Student: The target is a TatD-related deoxyribonuclease from Akkermansia: MIIDTHCHLASAQFDQSRRETYVQHALREGIDRMITLGARMDDWEANTAWARQFPGAVFCALGIHPDDAHDAPADWADQLFRKAQDVPLAAIGETGLDYFHGAPQGWETEQFHRLQQDLLERHFDLAERLGLNIVLHTRDRKGSASFEDALAIARNYAGRVRPVFHCFIGNTAQAMRIFDELDGMVSFTGVATFKNAPVVAETASWCPENRIMLETDSPYLSPEPLRGRMNEPAHLIHTARFIAAARGMNLEDLAHVTTRNAETFYNLGKV

The starting minibinder, 75 residues long, is: MEEKIEEFIENVLEGDFSEEKLMEFVEEAGNQMKKFLDELIARLQELAKNAEEDKKENLEEGAGLAREVHSDVMY

Modelled complex:
């Protein structure tokens, strides 16, 4: 039994008339739970609807992605707080910092980065208020500025809000800072299987058993041998096999430790 | 951006596309490369559903290429 801790089931790339087919395919491959992430206020209802349709199999987290910081209504946090009273959330997120993409029209780069940082702080405040953990996106073209800034912000909430750095692509030194400074977690996508990402494979093979989780980020990031195909939660089995082999573990042992980590981090056993 | 998406789709329909050519469009899109690739993939997928058999193969290969490039630039 394996948990896909990060996917975007409400994405238009998924055929929304065939939701059950995707869930059944995942179950057949041993992926029995999946967490779908909302990343814009206008996709929150679609993500919560996915979770309601498949109780015990699909869970959701809601937030605002840093790329969309400029589109966040002023009262987004109050609206999310109210939604959390009606819908059990696994976490707050997806949110974070993205210094890879350019600022939207009408924004200067540093101004937009500050907007993202303010938005991230508000997500941390909300997560603390709700007693939830937080799912972070960080991305840089070169260097690690978004990672460093996310760490600095998260440090202010150490002991009160735990983060996962989703789709972690950093090295072991960066991962150790997440663990030591934040009591945080990392999750690995199919990128760990990519021939051009040996650092990610190395970090996944090394990662302490109590810090690792698995995800697809579907519909994106199809693992080897499925590069070029649309990703889906069922394809997590390929990433899991690769990482188990890289760690010298049986698949069942990796599934056990990553499932336990996800259940604890996302509070999945307390429905 | 729509004009560049249409231009690449025309290349795909003609069977005249490659990773090198797609990367030229991605680099030209710059800060909008994620949006460009997301929209390109969606358009190629939709076109492939209804395409004649010869066009369908080109569109599916183009979508696959676009997904691989998306993964390589967005992770």
């Amino acid at each position: 039994m394996i948990i896909d801790t990060h996917c975007h089931l409400a994405s238009a790339q998924f055929d929304q008339s065939r939701r059950e087919t995707y869930v059944q395919h995942a179950l057949r491959e041993g992926i029995d739970r999946m967490i779908t992430l909302g990343a814009r206020m206008d996709d929150w209802e679609a993500n919560t609807a996915w979770a309601r349709q498949f109780p015990g199999a699909v869970f959701c987290a809601l937030g605002i992605h840093p790329d969309d910081a400029h589109d966040a209504p002023a009262d987004w946090a109050d609206q999310l707080f109210r939604k959390a009273q009606d819908v059990p959330l696994a976490a707050i997120g997806e949110t974070g910092l993205d210094y890879f993409h350019g600022a939207p029209q009408g924004w200067e780069t540093e101004q937009f980065h500050r907007l993202q940082q303010d938005l991230l702080e508000r997500h941390f405040d909300l997560a603390e208020r709700l007693g939830l953990n937080i799912v972070l996106h960080t991305r840089d073209r070169k260097g690690s500025a978004s990672f460093e800034d996310a760490l600095a912000i998260a440090r202010n909430y150490a002991g009160r809000v735990r983060p996962v750095f989703h789709c972690f692509i950093g090295n072991t030194a960066q991962a150790m800072r997440i663990f030591d400074e934040l009591d945080g977690m990392v999750s690995f996508t199919g990128v760990a299987t990519f021939k051009n990402a040996p650092v990610v494979a190395e970090t996944a093979s090394w990662c302490p058993e109590n810090r690792i989780m698995l995800e697809t980020d579907s519909p994106y990031l199809s693992p080897e041998p499925l590069r070029g195909r649309m990703n889906e939660p069922a394809h997590l089995i390929h990433t899991a096999r690769f990482i188990a082999a890289a760690r010298g573990m049986n698949l069942e042992d990796l599934a056990h430790v990553t499932t336990r980590n996800a259940e604890t981090f996302y509070n999945l056993g307390k429905v | 951006m729509e004009e560049k998406i249409e231009e690449f789709i025309e290349n795909v329909l003609e069977g005249d596309f490659s990773e090198e050519k797609l990367m030229e469009f991605v680099e030209e899109a710059g800060n909008q490369m994620k949006k460009f690739l997301d929209e390109l993939i969606a358009r190629l997928q939709e076109l492939a559903k209804n395409a004649e058999e010869d066009k369908k193969e080109n569109l599916e290969e183009g979508a696959g290429l676009a997904r691989e490039v998306h993964s390589d630039v967005m992770y």

Where do they meet?

Tutor: Mostly at target loops, around F100 and H101, R139, Y220 and L221, and R227 to M230. The binder mainly uses its fourth helix and tail. Every structure and outcome here is computed, not measured. Each round makes swaps in the template, the best design so far.

Student: Binder N31, in a loop, rests against target G102. N31S would impair recognition. True?

Tutor: Not true; predicted recognition stays steady. Serine keeps that contact, so the amide seems dispensable. The template stands.

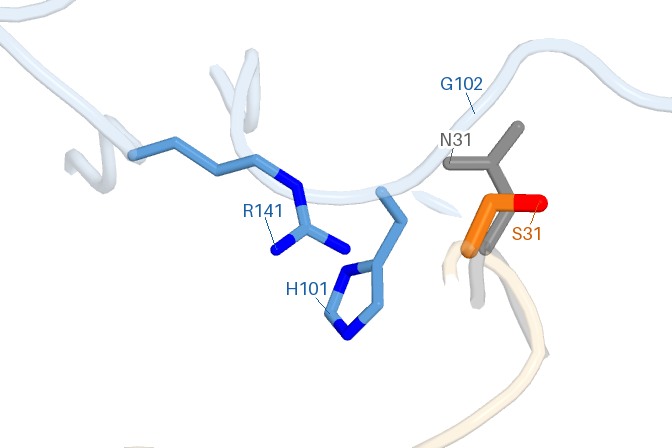
N31S near target H101, G102 and R141, with the old side chain gray, the new one orange and target residues blue. The close-ups each come from a single predicted structure, whose polar contacts are dashed; the text goes by what most predictions agree on, which may be fewer bonds.

Student: In helix 4, G64 grazes target G228, while D72 hydrogen-bonds to target N196 and forms a salt bridge with R227. Would G64S with D72E keep, gain or lose binding?

Tutor: Likely keep it, so the template stays. S64 bonds to the G228 backbone, but E72 only brushes R139, and binder M33 and K34 lose their contacts. Gain and loss may cancel.

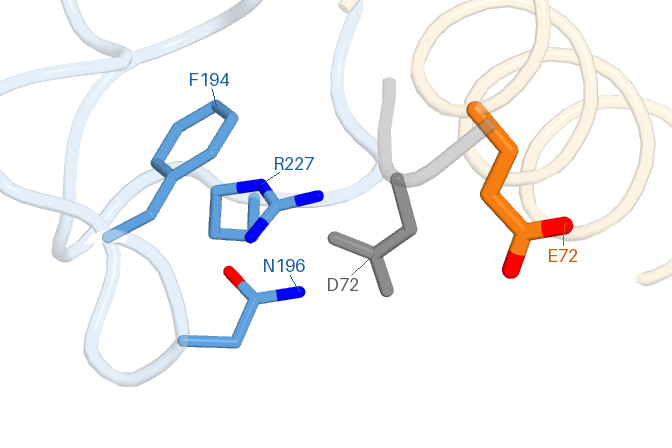
D72E with target F194, N196 and R227.

Student: Further along that helix, R67 lies against target G228, R229 and M230, and E68 against R227 and G228, bonding to R227 through backbone. Is R67E with E68Q expected to increase affinity?

Tutor: No; a large decrease is expected, and no reliable pose emerges. The pair may disrupt an anchor on that loop, though neither swap can be blamed alone.

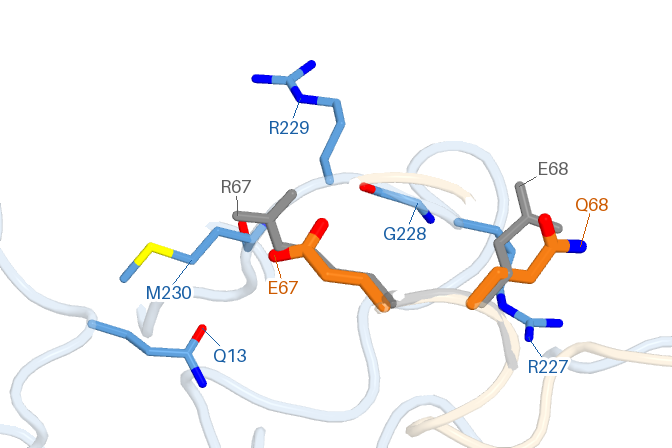
R67E and E68Q laid onto the earlier pose, with target Q13 and R227 to M230.

Student: Binder G64 skims target G228, and V73 makes a backbone hydrogen bond with target R139. G64S with V73M would impair recognition. True?

Tutor: Not true; it holds steady in the prediction. S64 leans on G228, M73 keeps the bond and reaches F100, and binder M74 adds target Y220 and L221. The extra contacts bring no clear benefit, and neither swap is kept.

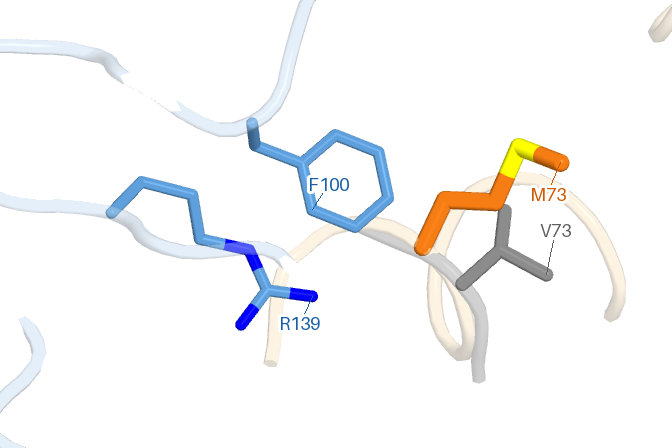
V73M with target F100 and R139.

Student: In helix 3, M33 sits on target F100 and D38 just reaches target Y220. Do M33D and D38V keep, gain or lose binding?

Tutor: They likely lose binding. D33 only skims F100 and H101, and V38 has no lasting contact. A short carboxylate probably suits an aromatic ring less than methionine does, but the swaps are not separated.

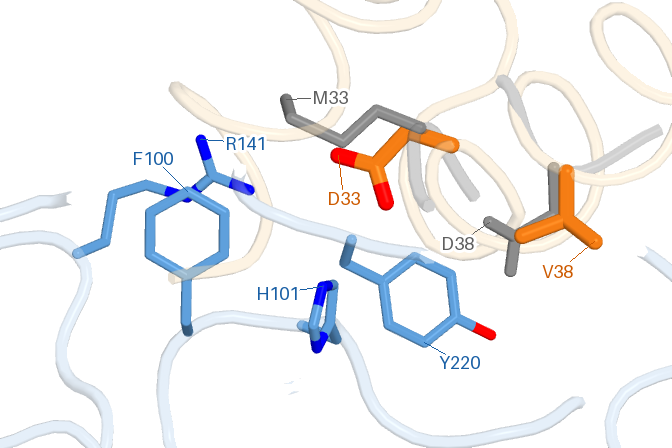
M33D and D38V with target F100, H101, R141 and Y220.

Student: Binder M74 lies against target F100 and H101, with a backbone bond to R139. Is M74E expected to increase affinity?

Tutor: No; a decrease is expected. Glutamate keeps the bond and adds a salt bridge with R139, but leaves both rings. Nonpolar packing appears to be worth more here than the charge pair.

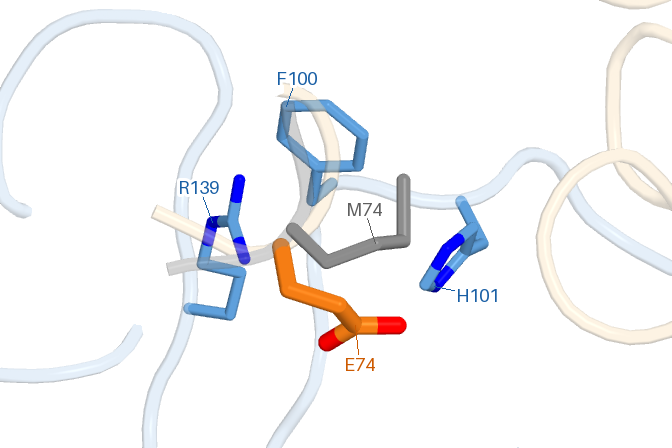
M74E with target F100, H101 and R139.

Student: Take M74 again, on those rings, along with binder S71, which touches target F194. S71A with M74I would impair recognition. True?

Tutor: Not true; computed recognition is about level. A71 still touches F194, and I74 meets F100 and R139, consistent with 74 preferring a hydrophobic residue. Binder Y75 trades its contacts with target R139, I169 and V191 for L221. The template is unchanged.

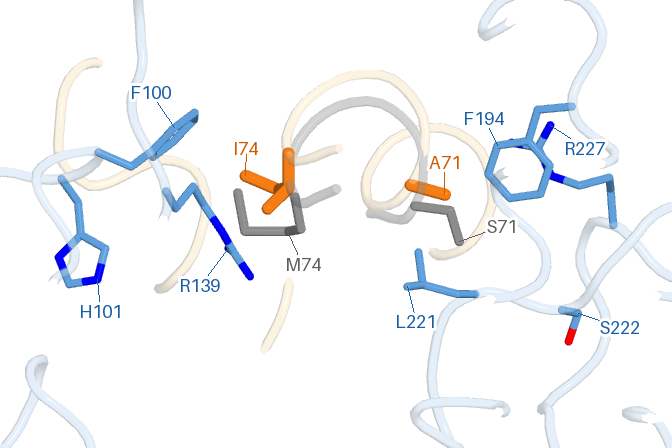
S71A and M74I with target F100, H101, R139, F194 and L221.

Student: With binder R67 along target G228 to M230 and S71 on F194, would R67Y plus S71R keep, gain or lose binding?

Tutor: The predicted loss is large, with no dependable pose. Both variants that replace R67 fare this way, which suggests it matters, although a bulky arginine at 71 could also crowd the site.

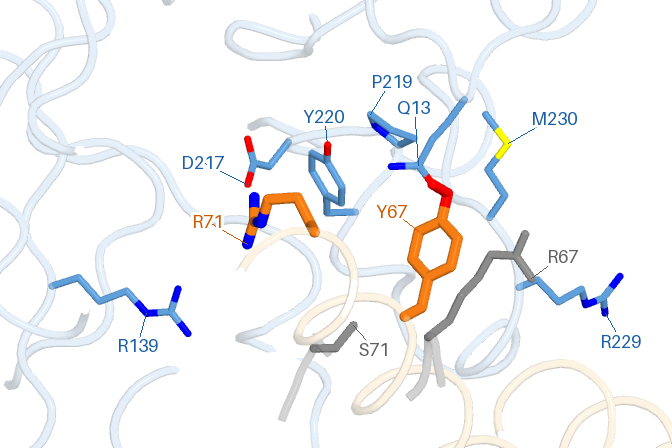
R67Y and S71R with target Q13, R139, Y220, R229 and M230.

Student: Binder D38 grazes target Y220, and D72 pairs with target N196 and R227. Is D38E with D72W expected to increase affinity?

Tutor: Yes, an increase is expected, and this becomes the template. The pose shifts: W72 sits against V191 and makes a backbone bond with R139. Binder E68 now forms the salt bridge with R227, and S71 moves from F194 to Y220 and L221. E38 has no stable contact, so the large ring plausibly drives the rearrangement, though it is not tried alone.

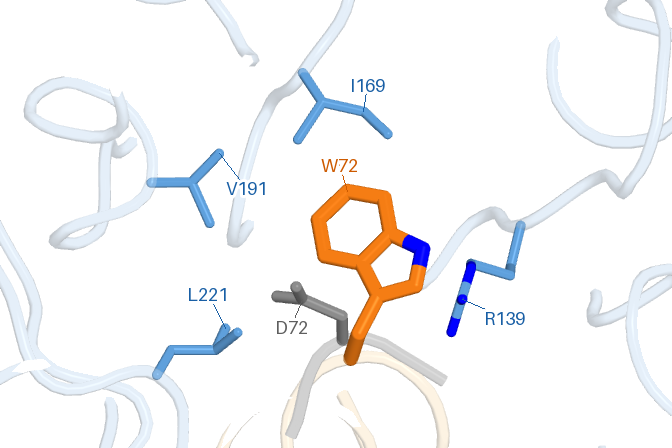
D72W with target R139, I169, V191 and L221, the old binder laid onto the new pose.

Student: Binder V73 now has a backbone bond with target H101. The terminal Y75 bonds to target R139 and touches C167 and L221. V73M with Y75M would impair recognition. True?

Tutor: Not true; recognition is predicted to improve, and both swaps join the template. M73 keeps its bond and adds F100. M75 lies among R139, C167, I169 and L221, with a backbone bond to H137. Flexible nonpolar chains may fit these surfaces better, even as binder N31 leaves G102 and W72 leaves V191. The credit belongs to the pair.

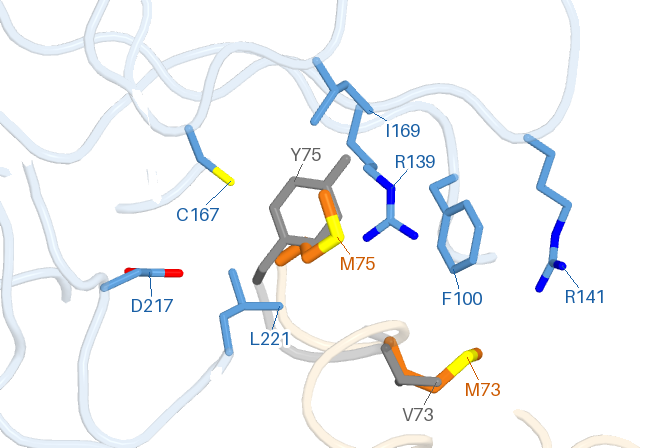
V73M and Y75M with target F100, R139, C167, I169 and L221.

Student: L13, in helix 1, has no regular target contact. Does L13E keep, gain or lose binding?

Tutor: It likely keeps it. Glutamate is also away from the interface, and the template stays.

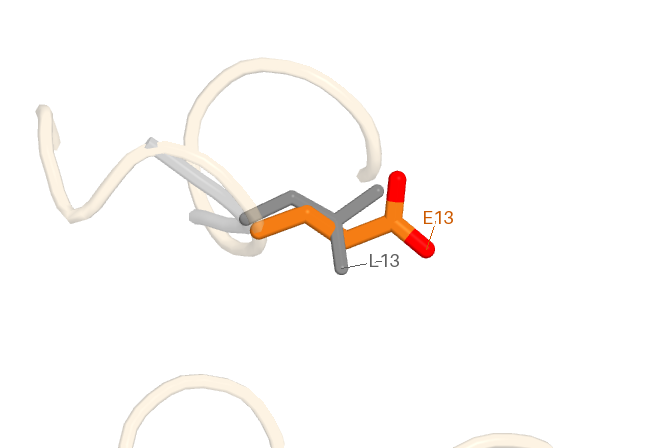
L13E, with no target residue close enough to draw.

Student: A29, in helix 2, also lacks a steady partner. Is A29M expected to increase affinity?

Tutor: No; no change is expected. The longer chain finds no lasting contact either, and is not adopted.

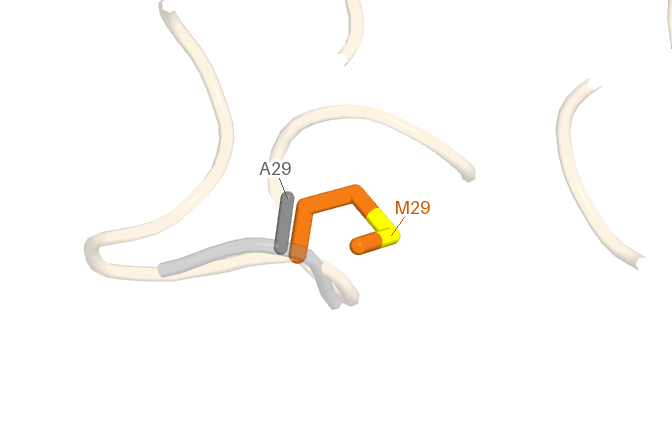
A29M, with no target residue within drawing range.

Student: Binder N31 now only brushes target A103 and Q105. N31R would impair recognition. True?

Tutor: Not true; predicted recognition improves, giving a new template. Arginine forms a salt bridge with target D67, bonds to the backbones of D67 and G102, and rests on P104. Its reach and positive charge probably supply what asparagine and serine lack.

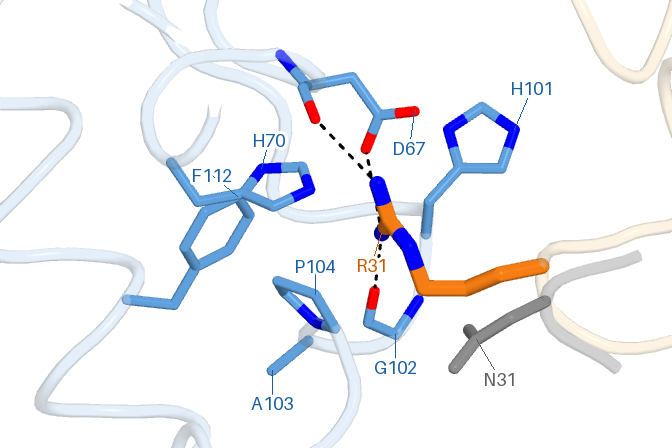
N31R with target D67, H101, G102, A103 and P104.

Student: In helix 3, M33 now just skims target H101, and A42 has no steady contact. Would M33E with A42V keep, gain or lose binding?

Tutor: Likely lose it. V42 stays uninvolved, while E33 forms a salt bridge with target R141 and binder K34 forms one with target D67. But R31 loses its bonds to the D67 and G102 backbones, which may be the greater cost. Neither swap is isolated.

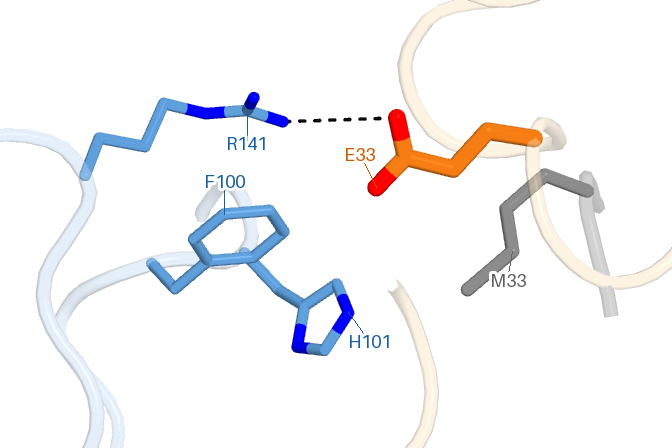
M33E with target F100, H101 and R141.

Student: Binder S71 touches target Y220 and L221, bonding to the L221 backbone. W72 now lies on target F100, with its backbone bond to R139. Is S71A with W72Y expected to increase affinity?

Tutor: No; a large decrease is expected. Y72 keeps those contacts, but A71 loses the hydrogen bond, and both it and binder M74 leave Y220. S71A is tolerated alongside M74I in the earlier pose, so the hydroxyl may matter only after the shift. The smaller ring at 72 could also contribute.

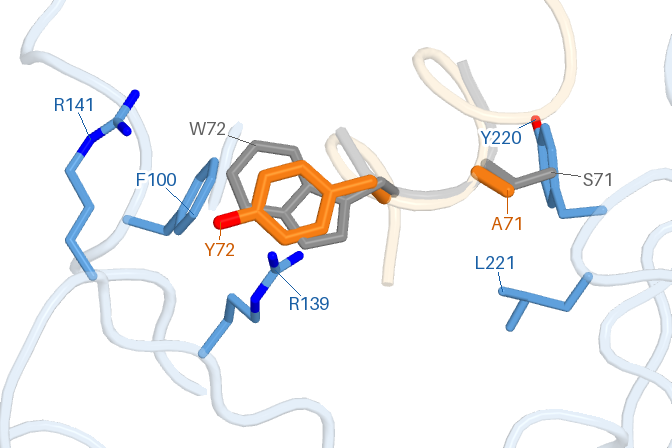
S71A and W72Y with target F100, R139, Y220 and L221.

Student: Which design is best overall?

Tutor: The one carrying N31R, D38E, D72W, V73M and Y75M. Its predicted binding is far better than the start's, with a confidently modelled interface: MEEKIEEFIENVLEGDFSEEKLMEFVEEAGRQMKKFLEELIARLQELAKNAEEDKKENLEEGAGLAREVHSWMMM

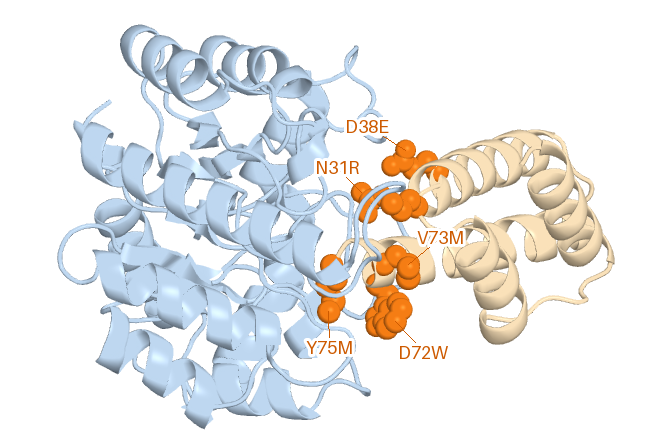
The final complex, target pale blue and binder pale orange, with side chains that differ from the start as orange spheres.

Student: So what does this target want?

Tutor: The predictions favor a binder anchored by helix 4 and its tail. They keep arginine at 67 along target G228 to M230, glutamate at 68 paired with target R227, and a small hydroxyl at 71 for the target's L221 backbone.

Beyond that, they favor nonpolar side chains: tryptophan at 72 and methionine at 73 on target F100, a hydrophobic residue at 74 by target Y220, and methionine at 75 among target R139, I169 and L221. Arginine at binder 31 adds a separate hold on target D67 and G102.

They disfavor glutamate at 74 and, judging only from paired swaps, acids at 33, replacing R67, and shrinking 71 and 72 together. A new salt bridge is no bargain if it displaces good packing or hydrogen bonds.